Substitutions in a minibinder against an Arctia plantaginis MADF protein

The target was the MADF domain-containing protein of Arctia plantaginis, possibly just one domain of it: MNEELLISLVQKYRELYDLGDPRYHDEQRRMNIWQEIAQILNETPANCKERWKRIRDNYRRAKKLRVTKSGQAATNIKPIRFDKELSFLSPFICNEHNKI

The starting design was an 83-residue minibinder: DLFHRMMLFLQAIEDRADSAINARRRAVERQLRALRAQGQGPDSPGSRALQRRLRALDRLQRRVDRPLSAAKKAVFDLRDALQ

Computed backbone of the complex, before any changes:
């Protein structure tokens, strides 16, 4: 499936990526959104959702790696896949190592 | 913060459950494609049995999704009450 198009479609719906959004727990609304995305991509909602979770988790891991490796020690870290397209996730993938 | 940790934990449980159910769904779908490649139509006994399995997986998915949705809502309600 076209992963760049998938990312752009997910960006339109805060309910899919913002764990603090008041409608994040609204499963009917989330399913309706996935059905719309799936129709555009000519895929099943389950496949779109699963692919998105892999992209999100890969991006989350890549960002975490950069936080722990600063300076010259980071010179051999690969470019983040879809970094430009996924930049909207940065505020929602902030450092989880904060002790509050 | 604690709210985000709880929501990430529920997301991880959801992701694992979805992955397990989807792996089973894909296995059934492969078997359906194999029957079609053998010339069996959608009304053949083998195809109908496999479609029943897909519907059972859909029911299992709903049985998992319902309590996860309730748990997410409970976490939101707790945060709102503590504000």

All structures here were modelled, so every effect on binding is a prediction rather than a measurement.

Trial 1. With p.His4Tyr, the modelled interface improved greatly. His4, in the binder's first helix, had made no stable contact, whereas tyrosine packed against target Leu19. The larger ring probably extended the nonpolar cover that binder Met7 and Leu8 already gave this leucine. Binder Glu14 also lost an unfavorable approach to target Glu27. Tyr4 was carried forward.

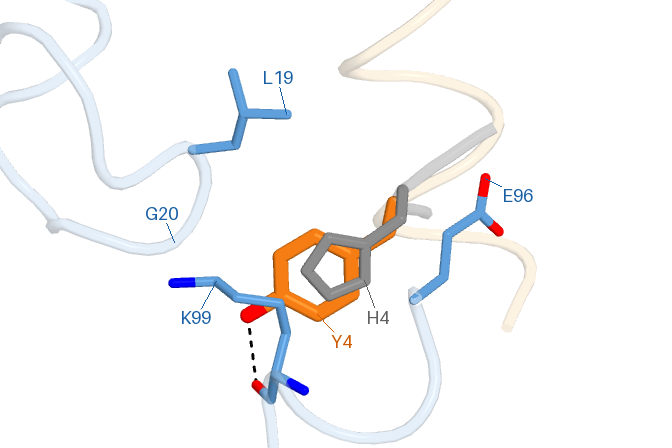
The p.His4Tyr site, with the old side chain gray, the new one orange, and target Leu19, Gly20, Glu96 and Lys99 blue. These views use one predicted model apiece and draw its polar contacts as dashes; the text follows the consensus of the predictions, so the two can differ.

Trial 2. The substitution p.Lys72Tyr, in the second helix, scored above the running best and was kept. Lysine had lain against target Tyr24 and His25, with its positive charge near target Arg30. Tyrosine preserved the packing without that repulsion, and its ring may also have suited the aromatic neighbors better.

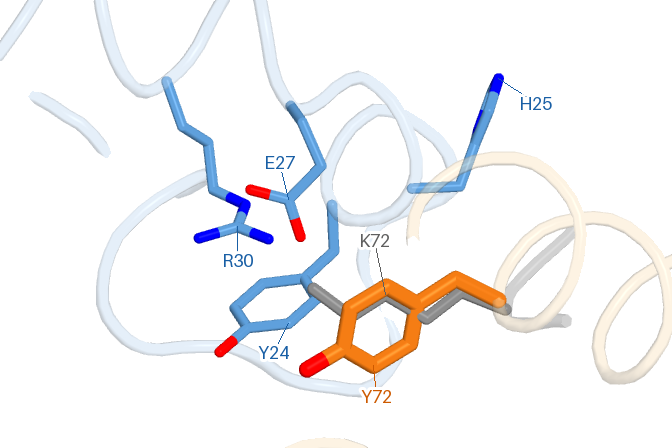
The p.Lys72Tyr site with target Tyr24, His25, Glu27 and Arg30.

Trial 3. Introducing p.Ala27Pro was predicted to be advantageous, and the proline stayed. Neither residue at this first-helix position made steady contact with the target. Elsewhere, binder Phe76 gained packing against target His25, while binder Arg26 came near the like-charged target Arg54. Proline may have adjusted the helix, but the contacts did not clearly explain the gain.

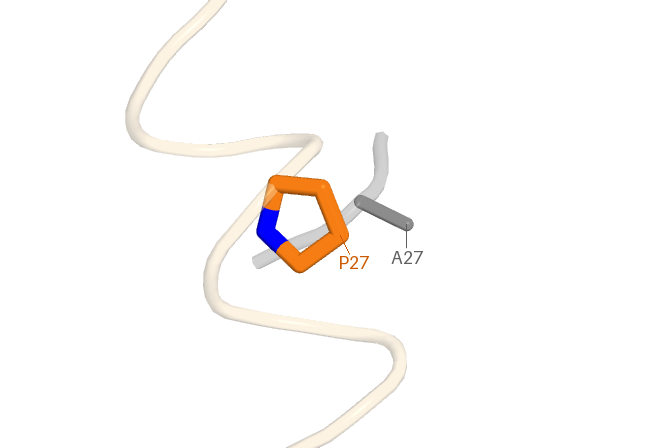
The p.Ala27Pro site, with no target residue near enough to be drawn.

Trial 4. The reversion p.Tyr4His was expected to hurt binding. Tyrosine had by now been resting on target Leu19 and Gly20; histidine left both for target Glu96. Binder Leu8 also picked up Glu96, and binder Phe76 lost packing on target His25. This supported the idea that covering Leu19 was what made Tyr4 useful, and the tyrosine remained.

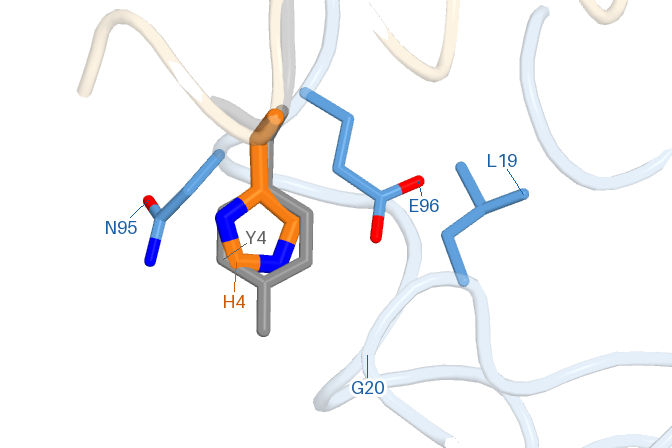
The p.Tyr4His site with target Leu19, Gly20, Asn95 and Glu96.

Trial 5. With p.Arg25Asp, the modelled interface deteriorated severely, and the variant was dropped. Binder Arg25, in the first helix, had only grazed target Ala46, yet the aspartate variant could not be placed reliably on the target. So light a contact did not explain the loss. Charge reversal or aspartate's poor helix propensity may have contributed.

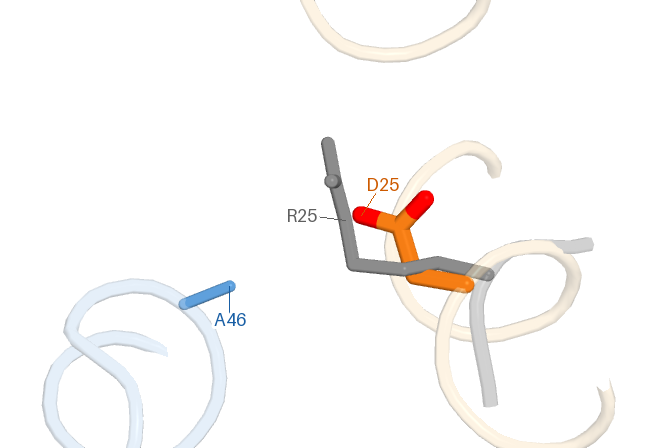
The p.Arg25Asp variant laid onto the earlier design's pose, with target Ala46.

Trial 6. The substitution p.Gln11Tyr scored far below the running best. From the first helix, glutamine had hydrogen-bonded to target Tyr24 and Arg60 and packed on Arg56. Tyrosine traded these for packing on Leu19 and a hydrogen bond to Arg56. Further along the helix, binder Asp15 lost its packing on target Lys53, and binder Asn22 its hydrogen bond to target Glu50. The site appeared to need a slim amide that can both donate and accept hydrogen bonds, and Gln11 stayed.

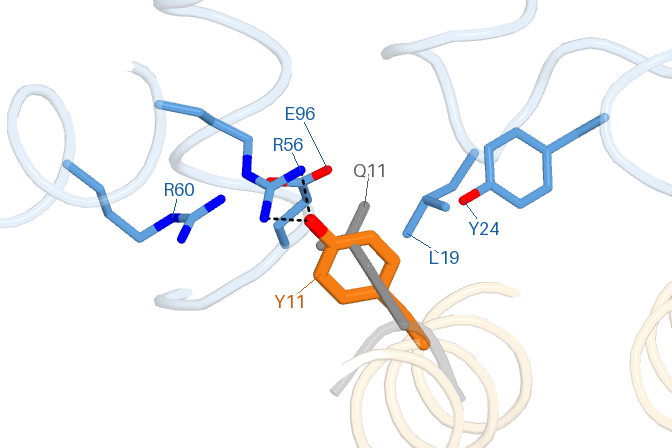
The p.Gln11Tyr site with target Leu19, Tyr24, Arg56 and Arg60.

Trial 7. The exchange p.Asp65Ser was predicted to be tolerated, without benefit, and was not adopted. Aspartate, in the second helix, had pressed against target Glu27 despite their shared negative charge. Serine kept the contact and shed the charge, so relieving this repulsion was apparently not enough by itself.

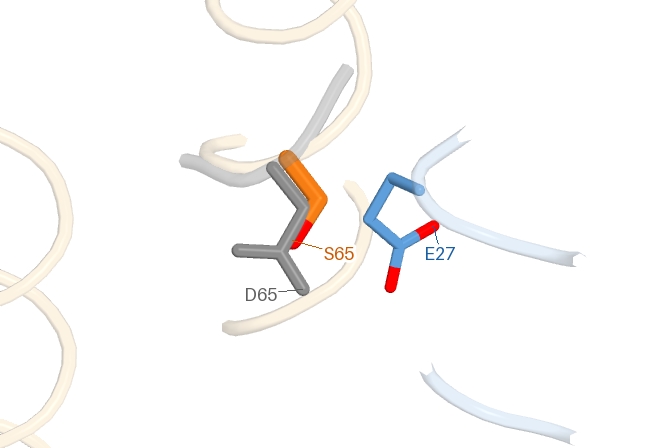
The p.Asp65Ser site with target Glu27.

Trial 8. Together, p.Tyr4Arg and p.Tyr72Lys were predicted to be highly damaging, and both were discarded. Arg4 abandoned target Leu19 and Gly20 to pack on target Phe92 and hydrogen-bond to its backbone. Lys72 still lay on target Tyr24 and His25 but brought positive charge back beside Arg30. Lysine had already fared worse than tyrosine there, though the loss could not be apportioned between the substitutions.

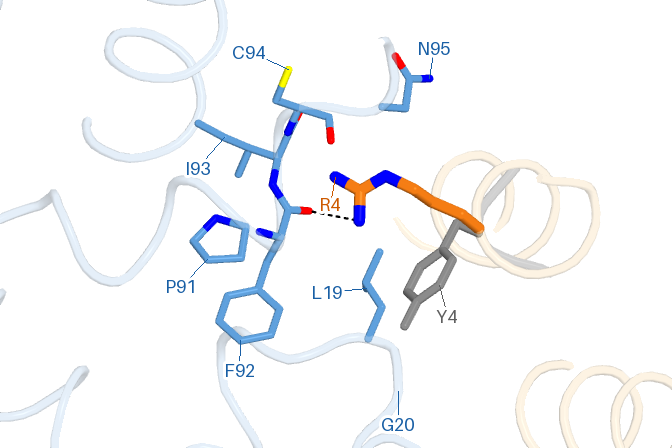
The p.Tyr4Arg site with target Leu19, Gly20 and Pro91 through Asn95.

Trial 9. After p.Asp1Ser, the design scored level with the running best, which was retained. Aspartate, in the loop at the binder's N terminus, had merely brushed target Lys99, and serine made no lasting contact. The position seemed to contribute little.

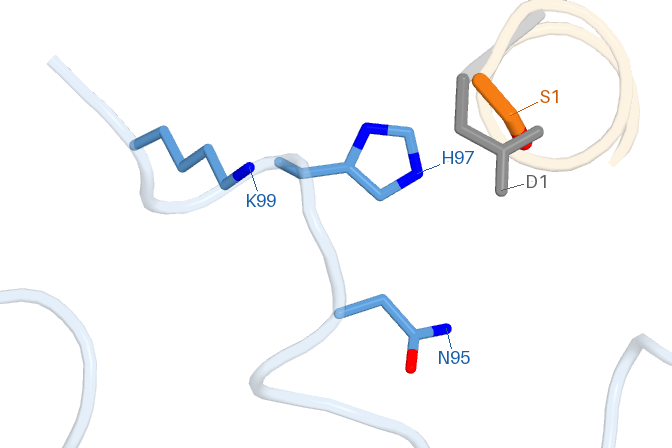
The p.Asp1Ser site with target Asn95, His97 and Lys99.

Trial 10. With p.Arg26Gln and p.Asp65Asn combined, the modelled interface improved, and both were carried forward. Binder Arg26 had formed a salt bridge with target Glu50 while lying near target Arg54; glutamine gave up both and hydrogen-bonded to target Asn47. Asn65 kept its packing on target Glu27 and replaced repulsion with a hydrogen bond, which serine had not made. Binder Asp18 gained packing on target Lys49, and binder Asn22 packed on target Ala46 and bonded to Asn47, although binder Asp15 and Asp18 lost their salt bridges to target Lys53. Neither substitution was tested alone, so the credit belonged to the pair.

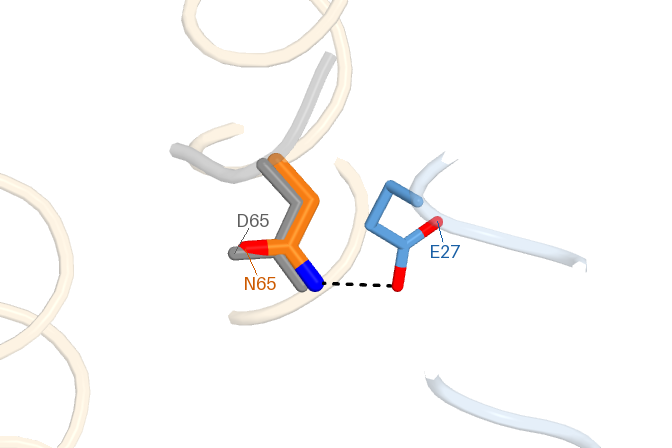
The p.Asp65Asn site with target Glu27.

Trial 11. Shortening the amide with p.Gln26Asn was expected to hurt. Glutamine's hydrogen bond to target Asn47 gave way to glancing contacts with Asn47 and Glu50, and the new contacts of binder Asp18 and Asn22 disappeared too. Asparagine, one methylene shorter, probably lacked the reach to hold this stretch of helix in place. Gln26 was kept.

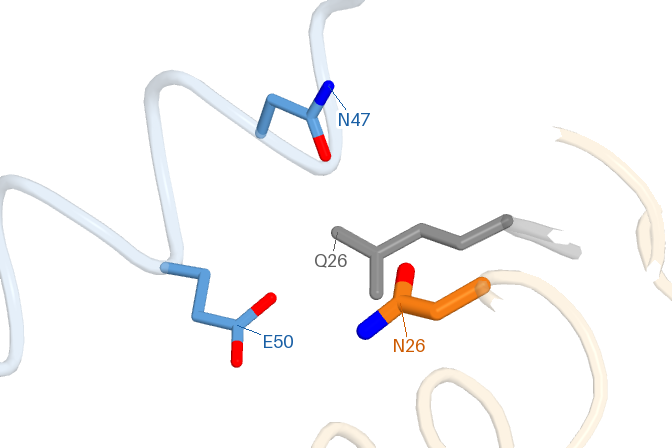
The p.Gln26Asn site with target Asn47 and Glu50.

Trial 12. The substitution p.Phe76Asn scored below the running best and was set aside. From the second helix, phenylalanine had covered target Gly20, Asp21, Pro22, Tyr24 and His25. Asparagine only skimmed Asp21, Pro22 and His25, and binder Phe3 lost its packing on Gly20. A small polar group seemed unable to replace a broad ring where this target loop enters a helix.

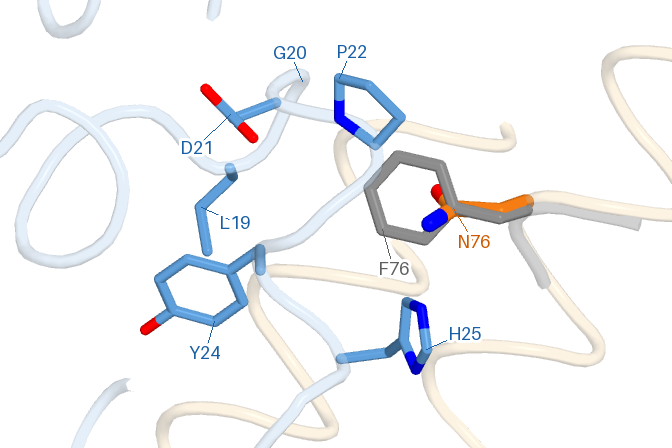
The p.Phe76Asn site with target Leu19, Gly20, Asp21, Pro22, Tyr24 and His25.

Trial 13. Making p.Met7Lys was predicted to be severely damaging. Methionine, in the first helix, had nestled against target Leu19 and Tyr24, whereas the lysine variant yielded no trustworthy binding mode. The side chains are similar in length, so the likely cost was burying a charge in a hydrophobic patch. Met7 remained.

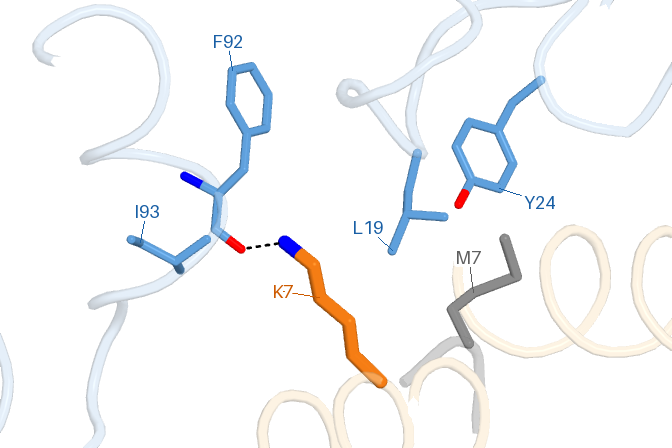
The p.Met7Lys site with target Leu19, Tyr24, Phe92 and Ile93.

Trial 14. With p.Arg5Glu, the modelled interface was essentially unchanged, and the running best stood. Binder Arg5, in the first helix, had no persistent partner on the target. Glutamate came near the like-charged target Glu96 at no evident cost, suggesting a peripheral position where the sign of the charge mattered little.

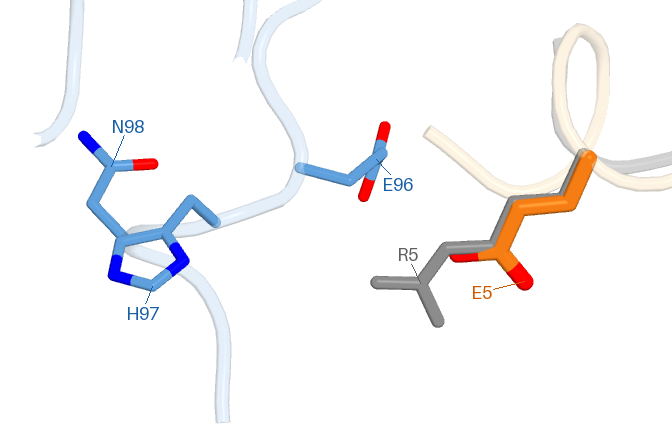
The p.Arg5Glu site with target Glu96, His97 and Asn98.

Trial 15. The substitution p.Tyr72Arg was expected to hurt considerably and was not kept. Like lysine, arginine maintained the packing on target Tyr24 and His25 but set a positive charge near Arg30. Binder Gln11 also lost its hydrogen bond to Tyr24, and binder Asp18 and Asn22 lost their packing on target Lys49 and Ala46. Both basic residues had thus fared worse than tyrosine, consistent with repulsion from Arg30.

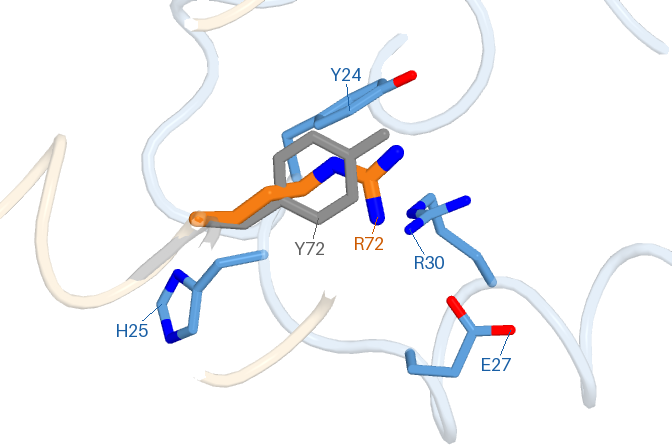
The p.Tyr72Arg site with target Tyr24, His25, Glu27 and Arg30.

Trial 16. With p.Arg5Leu, the design scored below the running best, so Arg5 stayed. Where arginine had made no steady contact, leucine just grazed target Asn98. Further along the helix, binder Ser19 gained a hydrogen bond to target Glu50, but binder Asp18 lost packing on target Lys49, and binder Asn22 lost its contacts with target Ala46 and Asn47. Since glutamate had been tolerated, the position may prefer a polar residue, though the local contacts did not explain these distant changes.

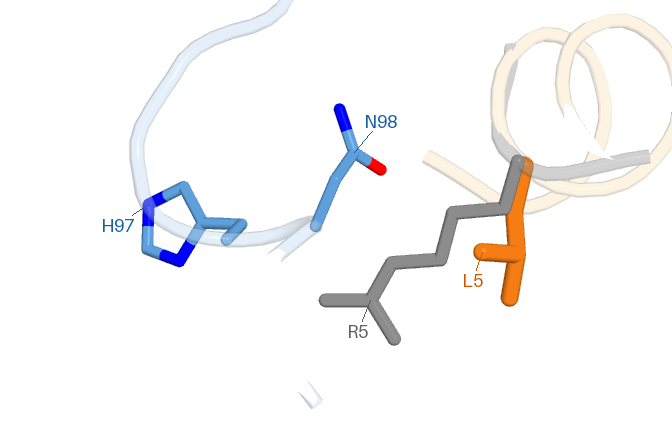
The p.Arg5Leu site with target His97 and Asn98.

The best design overall came from trial 10 and carried p.His4Tyr, p.Arg26Gln, p.Ala27Pro, p.Asp65Asn and p.Lys72Tyr. It scored far above the starting design, and its interface was predicted with confidence.

Its sequence was: DLFYRMMLFLQAIEDRADSAINARRQPVERQLRALRAQGQGPDSPGSRALQRRLRALDRLQRRVNRPLSAAYKAVFDLRDALQ

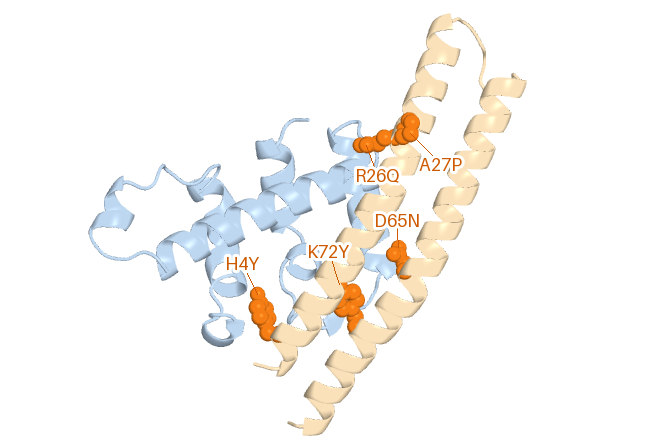
The whole final complex, with the target pale blue, the binder pale orange, and side chains that differ from the start as orange spheres.

The predictions favored a binder that covered the target surface from Leu19 to His25 with hydrophobic and aromatic side chains. Binder Tyr4, Met7 and Leu8 gathered around target Leu19, Phe3 rested on Gly20, Tyr72 lay against Tyr24 and His25, and Phe76 spanned much of the segment. The models preferred tyrosine at binder positions 4 and 72, uncharged methionine at 7 and a broad ring at 76.

Beside this patch, they favored neutral amides of the right length: binder Gln11 for target Tyr24 and Arg60, and Gln26, supported by Asn22, for target Asn47. Binder Asn65 bonded to target Glu27, although its benefit was seen only together with Gln26. The untested binder acids Glu14, Asp15 and Asp18 formed salt bridges with the target's basic patch of Arg30, Lys49 and Arg56. Binder Pro27 and Arg25 were also preferred, for reasons the contacts left open.

The predictions argued against positive charge at binder position 7 or 72, histidine at 4, a bulky ring at 11, the shorter asparagine at 26 or 76, aspartate at 25 and leucine at 5. Serine at 1 and glutamate at 5 were tolerated, suggesting some freedom for polar residues at the edge of the interface.